# Editing an antibody against a putative Se/S carrier protein

The surface covered by this binder consisted of a helix, a strand and the loop joining them, with hydrophobic side chains lying among lysines and glutamates. It belonged to a putative Se/S carrier protein-like domain-containing protein from Bacillota. All structures and binding effects here were computed rather than measured, and may be mistaken.

Target sequence: MLYYIFFKDTKNGQELYQLMKQNGIKCTIAPTPKTEDHCCGISILFYNIEDKALIEKLILENGIEILKFYEKEKDINPNRMRFC

Starting antibody Fv: VH: EVQLVQSGAEVKKPGESLKISCKGSGYTFTDYYIGWVRQMPGKGLEWMGIIDPQDSVARYSPSFQGQVTISADKSISTAYLQWSSLKASDTAMYYCARFELGKARFDFWGQGTLVTVSS VL: DIQMTQSPSSLSASVGDRVTITCRASQSIGRALNWYQQKPGKAPKLLIYAASKLQSGVPSRFSGSGSGTDFTLTISSLQPEDFATYYCQQLFDLPFTFGQGTKVEVK

Structure prediction before any mutation:
Amino acid sequence: MLYYIFFKDTKNGQELYQLMKQNGIKCTIAPTPKTEDHCCGISILFYNIEDKALIEKLILENGIEILKFYEKEKDINPNRMRFC
Amino acid sequence: EVQLVQSGAEVKKPGESLKISCKGSGYTFTDYYIGWVRQMPGKGLEWMGIIDPQDSVARYSPSFQGQVTISADKSISTAYLQWSSLKASDTAMYYCARFELGKARFDFWGQGTLVTVSS
Amino acid sequence: DIQMTQSPSSLSASVGDRVTITCRASQSIGRALNWYQQKPGKAPKLLIYAASKLQSGVPSRFSGSGSGTDFTLTISSLQPEDFATYYCQQLFDLPFTFGQGTKVEVK
């Protein structure tokens, strides 16, 4: 499973990313998956569902505005996935 | 129109099990958490716990940890609150509410489910 | 757990009065505070979130202020439909504790 955090704006995304890295959470900046008609914005990809509790805590304590958490099954055949 | 519709009132005896429901409509169910709140007769509001229907991961108030189970079935836009063995002290009104993590708010509430547990 | 203490527990007021309800947190919660109105037999209704932001559809006579540990809900001119019980809730950290409530009664 791949775990995403969606943002409406870059500032909230960058701020949360810094907090997650500071707390030792394995994560990366990622393009938003083509699942909804969202405006441009960054997403954060994280890998361990066990980290979600700490991420939620960071969001609440720091007033980070997010759109949602999203999970997606890992695509093992990337040639079937059309890139944006 | 956003709605949370809860299952009907329950009259139970101590030791019986119970599962009450909260069905969301008018929005994308998996975009929001569902929280549960208890209100004992004549008393204030108590936060019980919360679930993200996207991954079915629940968090509990320490007072309710191990006392209830919170679950969700996203295929039917429904969250649940469940007891394996009711006590008379579980007599209360139970509310579900939709939680928007990004704004830290419970913006829509169900109508409540009255649970009465008595011999 | 973060304890939320409301004051007063109850008050009597007349239509047209300015009503002030306070809520104190046992530790700093920044601005992570919601206010709710509840009428007998009804679900709570969100009034204010993030300490001072007015929820959609809520009359402008309701306002919230404060940060850190001390917060205030104000009703600038009490209306007949405002007689109810009011709760604060912190959203800073789990568990999301409520204040004990403030009942606003007709004088």

Residues are numbered sequentially along each chain, not by an antibody convention. Binder residues carry the label VH or VL, and unlabelled residues belong to the target. Each variant was made from the working design, the best one up to that point.

## VH Ala104 to Val

VH Ala104, in CDR-H3, only grazed Leu60 on the target helix. Swapped into the working design, valine severely impaired predicted binding. No reliable bound arrangement emerged, so the cause was uncertain, but there may have been no room for a branched side chain. Alanine stayed.

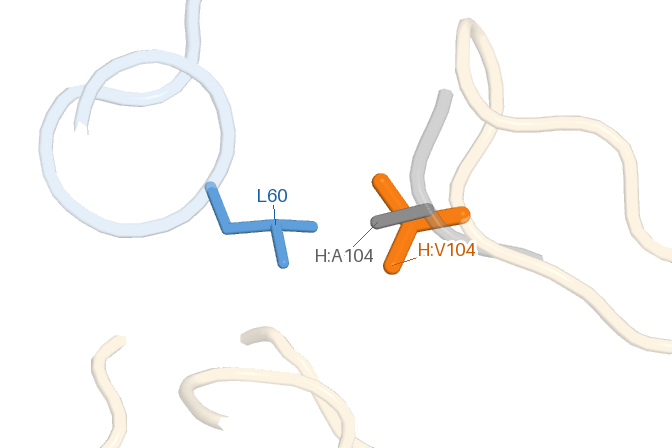
VH Ala104 to Val beside Leu60, with the old side chain gray, the new one orange and target residues blue. Throughout, dashed lines are the polar contacts of just the one model drawn; a bond that most other predictions lack is treated as absent in the text.

## VH Arg59 to Trp

VH Arg59, in CDR-H2, rested against Ala53 and formed a salt bridge with Glu56. Introducing tryptophan sharply lowered predicted affinity, and arginine was kept. The variant could not be placed with confidence, perhaps because a bulky neutral ring could not replace the charge pairing.

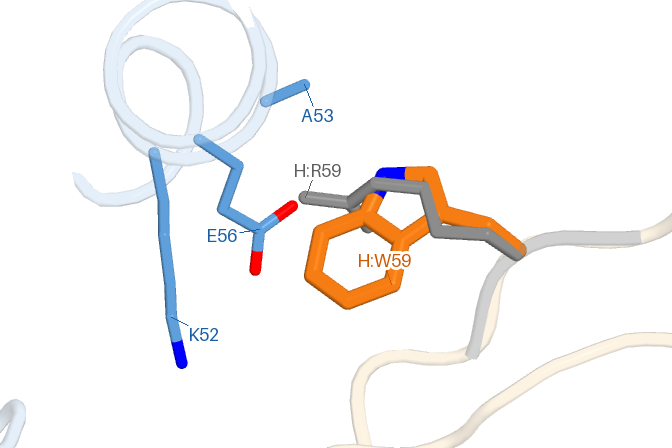
VH Arg59 to Trp, overlaid on the earlier design's pose, with Lys52, Ala53 and Glu56.

## VH Leu101 to Arg

VH Leu101, in CDR-H3, nestled among Ile59, Leu60, Ile66 and Phe69. Following the edit to arginine, the binder was expected to bind far less tightly, so leucine remained. The modelled complex was unreliable, but burying a charge among these hydrophobic residues would probably have been costly.

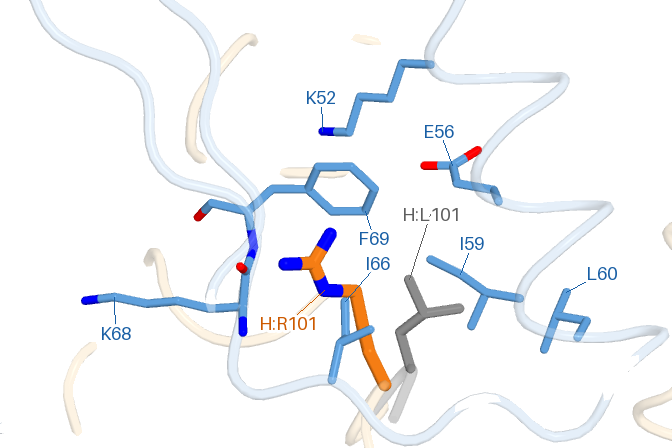
VH Leu101 to Arg, overlaid on the earlier design's pose, among Ile59, Leu60, Ile66 and Phe69.

## VH Tyr33 to Asp

VH Tyr33, in CDR-H1, lay against Glu56 and hydrogen-bonded to it. Placed in the working design, aspartate greatly weakened predicted binding and was dropped. No dependable structure resulted. The edit plausibly both removed the ring's packing and set one negative charge against another.

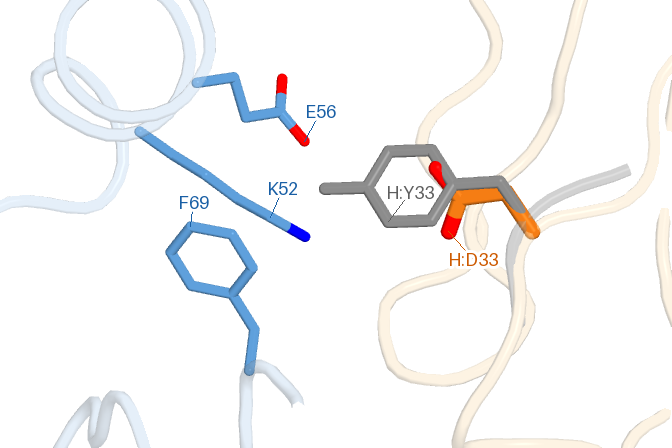
VH Tyr33 to Asp, with Lys52, Glu56 and Phe69.

## VL Leu94 to Tyr

VL Leu94, in CDR-L3, made no consistent contact with the target. Introducing tyrosine raised predicted affinity, and the edit was carried forward. The new side chain lay against Glu56 and hydrogen-bonded to it, suggesting that an aromatic ring reached surface that leucine had left uncovered.

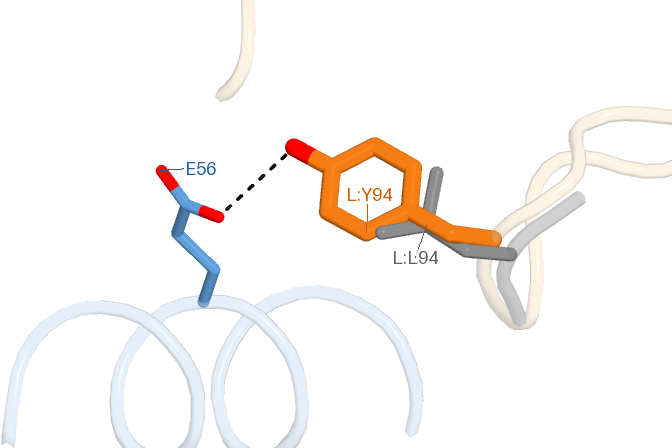
VL Leu94 to Tyr beside Glu56.

## VH Phe99 to Arg

VH Phe99, in CDR-H3, made only glancing contact with Leu60. With arginine there, the binder was predicted to hold the target far less tightly, and phenylalanine stayed. No trustworthy complex was available to explain the loss. The ring may have supported the loop's shape, or a charge may have been unwelcome near Leu60.

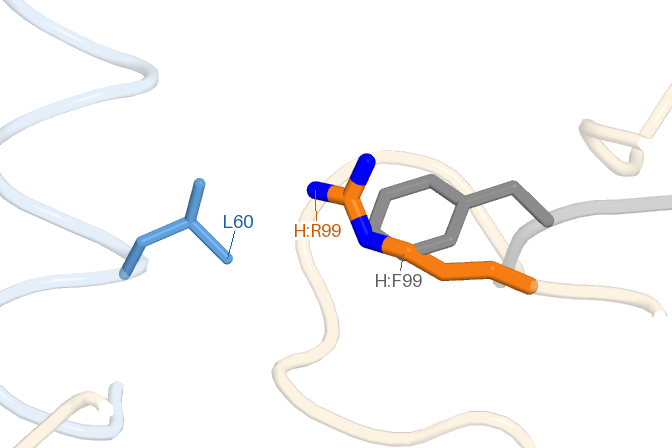
VH Phe99 to Arg beside Leu60.

## VL Asp93 to Thr

VL Asp93, in CDR-L3, formed a salt bridge with Lys57 but also sat near the negatively charged Glu61. Swapping in threonine boosted predicted binding, and the edit joined the working design. Threonine gave up the bridge and merely brushed Glu61. Relief from repulsion apparently outweighed the lost attraction, a reason to read any salt bridge together with its neighbours.

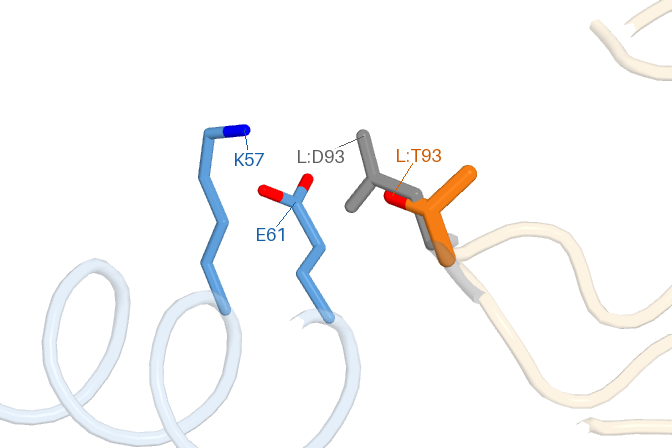
VL Asp93 to Thr, with Lys57 and Glu61.

## VH Asp52 to Tyr and VH Asp55 to Arg

Both CDR-H2 aspartates formed salt bridges with the target's Lys52, and VH Asp55 also lay near the like-charged Glu71. Introducing tyrosine and arginine together lowered predicted affinity steeply, and the pair was discarded.

VH Tyr52 leaned on Lys52, while VH Arg55 touched Ile49 and formed a salt bridge with Glu71. Elsewhere, VH Arg59 lost Ala53, VH Leu101 lost Ile66, and VL Tyr94 lost its hydrogen bond to Glu56. Stripping Lys52 of its acidic partners may have shifted the binder, though neither edit could be blamed alone.

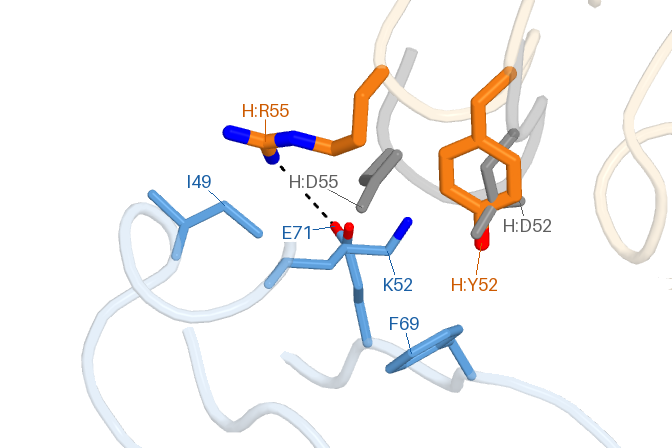
VH Asp52 to Tyr and VH Asp55 to Arg, with Ile49, Lys52, Phe69 and Glu71.

## VH Asp31 to Glu

VH Asp31, in CDR-H1, lay against Lys68 on the strand and formed a salt bridge with it. Following the edit to glutamate, the binder was expected to bind less tightly, so aspartate stayed. The contacts were unchanged and did not explain the result, although a longer, more flexible side chain can cost more to hold still.

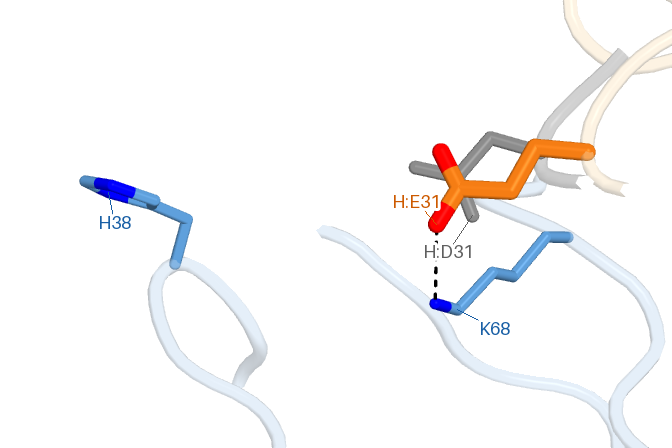
VH Asp31 to Glu, with His38 and Lys68.

## VL Tyr94 to Phe

VL Tyr94 met Glu56 through both packing and a hydrogen bond. Swapped into the working design, phenylalanine left predicted binding about the same, and tyrosine was retained. Lacking the hydroxyl, the ring still touched Glu56 and also reached Leu60. Aromatic packing therefore seemed more important here than the hydrogen bond.

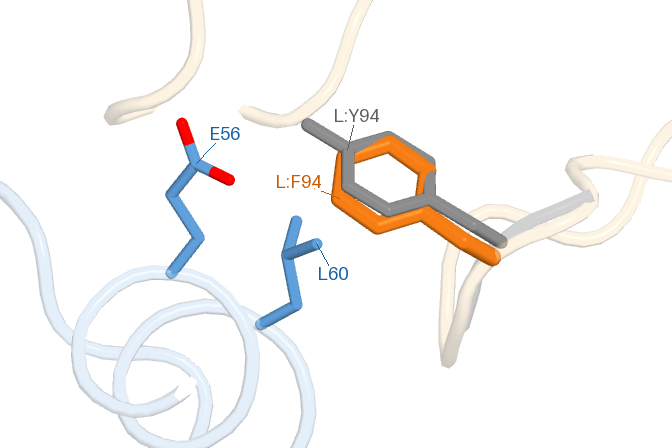
VL Tyr94 to Phe, with Glu56 and Leu60.

## VH Gln54 to Leu

VH Gln54, in CDR-H2, rested on Glu71. Introducing leucine raised computed affinity, and this variant became the working design. Leucine stretched across Phe69, Tyr70 and Glu71, and a salt bridge appeared between VL Lys53 and Glu65. Broader nonpolar contact with the strand probably helped.

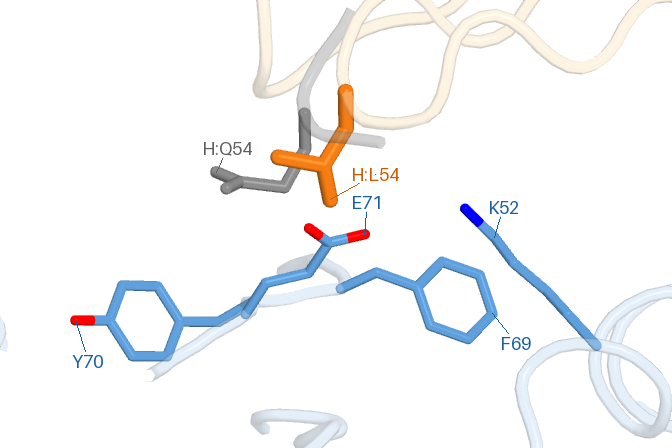
VH Gln54 to Leu, with Lys52, Phe69, Tyr70 and Glu71.

## VL Phe92 to Trp

VL Phe92, in CDR-L3, sat against Glu61. After the edit to tryptophan, the binder was predicted to bind less tightly, and phenylalanine was kept. Tryptophan touched the same residue, so the contacts offered no explanation. The larger ring may simply have fitted less comfortably.

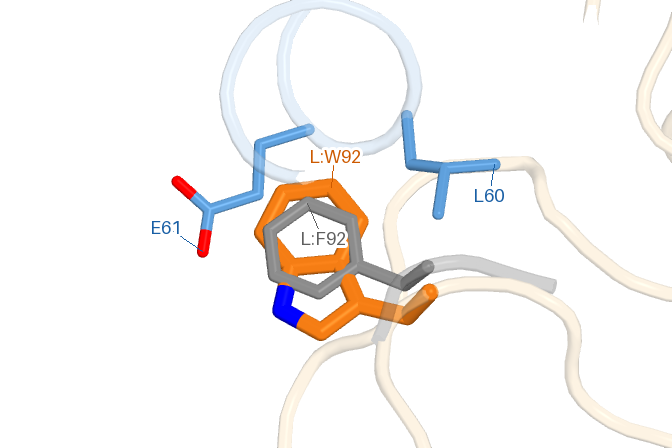
VL Phe92 to Trp, with Leu60 and Glu61.

## VH Arg59 to Tyr

VH Arg59 still touched Ala53 and paired with Glu56. Put into the working design, tyrosine impaired predicted binding and was not adopted. It preserved the Ala53 contact but offered Glu56 a neutral hydrogen bond, probably an incomplete substitute for the salt bridge.

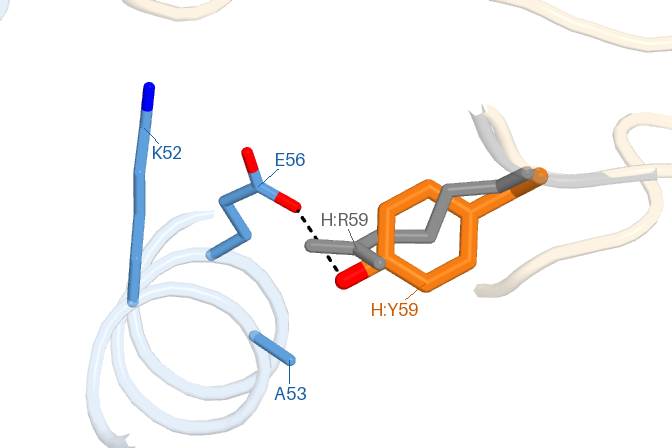
VH Arg59 to Tyr, with Lys52, Ala53 and Glu56.

## VH Arg59 to Trp in the updated design

The same arginine, with its contacts to Ala53 and Glu56, was again replaced by tryptophan. Introducing it greatly lowered predicted affinity, and arginine remained.

This time the contacts could be read. Tryptophan kept Ala53 but not Glu56, VL Tyr94 lost its hydrogen bond, and VH Asp52 ended up close to the like-charged Glu56. The order of arginine, then tyrosine, then tryptophan suggested that this position depended on how well it partnered that glutamate.

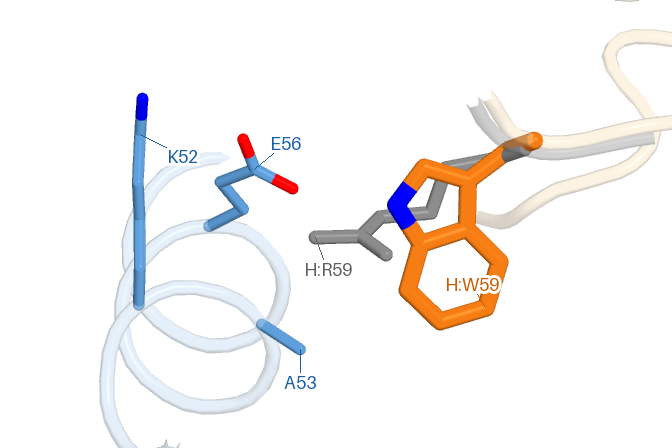
VH Arg59 to Trp, with Lys52, Ala53 and Glu56.

## VH Asp52 to Tyr and VH Leu101 to Met

VH Asp52 paired with the target's Lys52, while VH Leu101 sat among Ile59, Leu60, Ile66 and Phe69. Following both edits, the binder was expected to bind more tightly, and both were carried forward.

VH Tyr52 lay against Phe69 and hydrogen-bonded to its backbone. VH Met101 kept Ile59, Leu60 and Ile66, exchanging Phe69 for Glu56. VL Tyr94 gained Leu60, while VH Leu54 lost Phe69 and the bridge from VL Lys53 to Glu65 disappeared. The new side chains may have shared the hydrophobic surface more effectively, but their contributions were not separated. Unlike the earlier variant with VH Tyr52, this one kept VH Asp55 as a partner for Lys52.

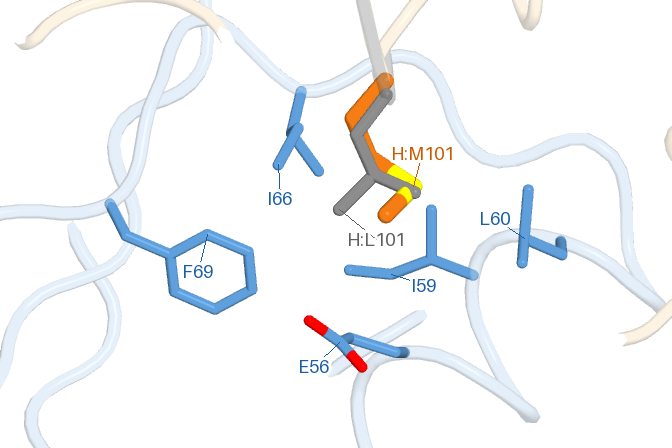
VH Leu101 to Met, with Glu56, Ile59, Leu60, Ile66 and Phe69.

## VH Tyr52 to Leu

VH Tyr52 engaged Phe69 through packing and a hydrogen bond to its backbone. Swapping in leucine made little difference to predicted binding, so tyrosine stayed. Leucine still touched Phe69, as VH Tyr33 and VH Leu54 now did too. That extra packing may have offset the missing hydrogen bond.

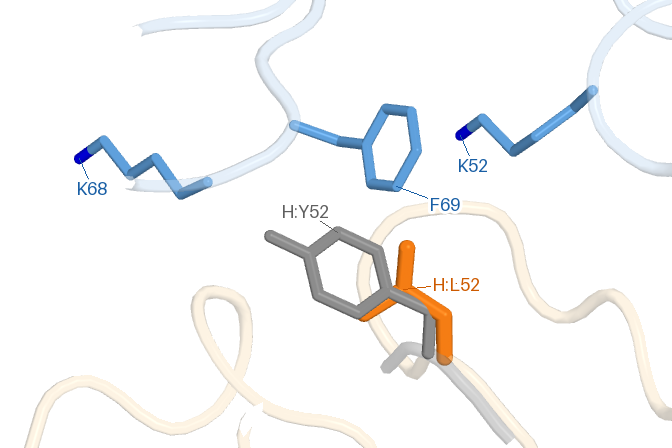
VH Tyr52 to Leu, with Lys52, Lys68 and Phe69.

## VH Asp55 to Gln and VH Ala104 to Leu

VH Asp55 paired with Lys52 near Glu71, and VH Ala104 lightly touched Leu60. Introducing glutamine and leucine together sharply lowered predicted affinity, and neither was kept. No convincing complex emerged. A lost salt bridge, crowding like that suspected with valine at VH position 104, or both could have been responsible.

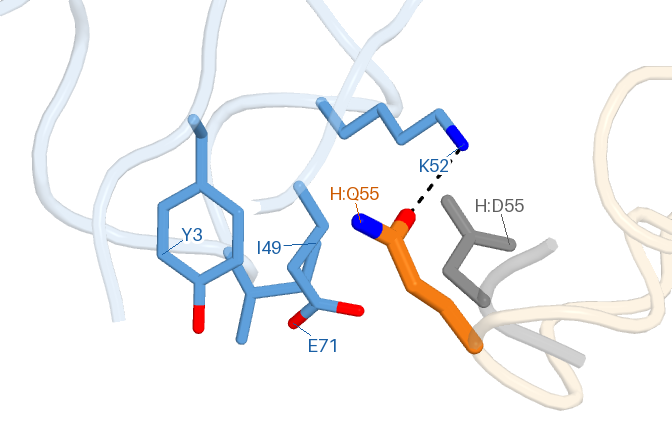
VH Asp55 to Gln, with Tyr3, Ile49, Lys52 and Glu71.

## The resulting design

The best design overall combined VH Asp52 to Tyr, VH Gln54 to Leu, VH Leu101 to Met, VL Asp93 to Thr and VL Leu94 to Tyr. Its predicted binding was far better than that of the starting antibody, and its interface was modelled with confidence.

Final sequence: VH: EVQLVQSGAEVKKPGESLKISCKGSGYTFTDYYIGWVRQMPGKGLEWMGIIYPLDSVARYSPSFQGQVTISADKSISTAYLQWSSLKASDTAMYYCARFEMGKARFDFWGQGTLVTVSS VL: DIQMTQSPSSLSASVGDRVTITCRASQSIGRALNWYQQKPGKAPKLLIYAASKLQSGVPSRFSGSGSGTDFTLTISSLQPEDFATYYCQQLFTYPFTFGQGTKVEVK

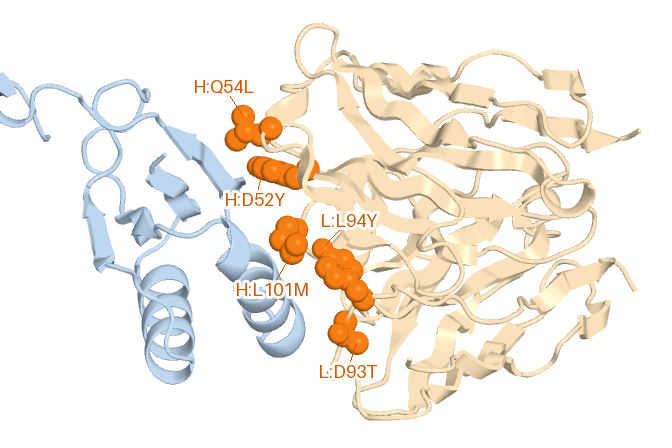
The whole final complex, with the target pale blue, the binder pale orange and side chains that differ from the start as orange spheres.

## What this target wants from a binder

The predictions favored nonpolar cover for Ile59, Leu60 and Ile66, supplied by methionine or leucine at VH position 101, with VL Phe96 also against Leu60. Glu56 was best served by the positive charge of VH Arg59, together with VH Tyr33 and an aromatic ring at VL position 94. Along the strand, the predictions favored VH Leu54 and either tyrosine or leucine at VH position 52. The short acids VH Asp31 and VH Asp55 paired with Lys68 and Lys52 respectively, whereas neutral threonine suited VL position 93, near Glu61.

They argued against arginine at VH positions 99 and 101, aspartate at VH position 33, and aromatic replacements for VH Arg59. Both variants lacking VH Asp55 fared poorly, though each carried another edit. Extra size was also best avoided at VH Asp31, VL Phe92 and especially VH Ala104.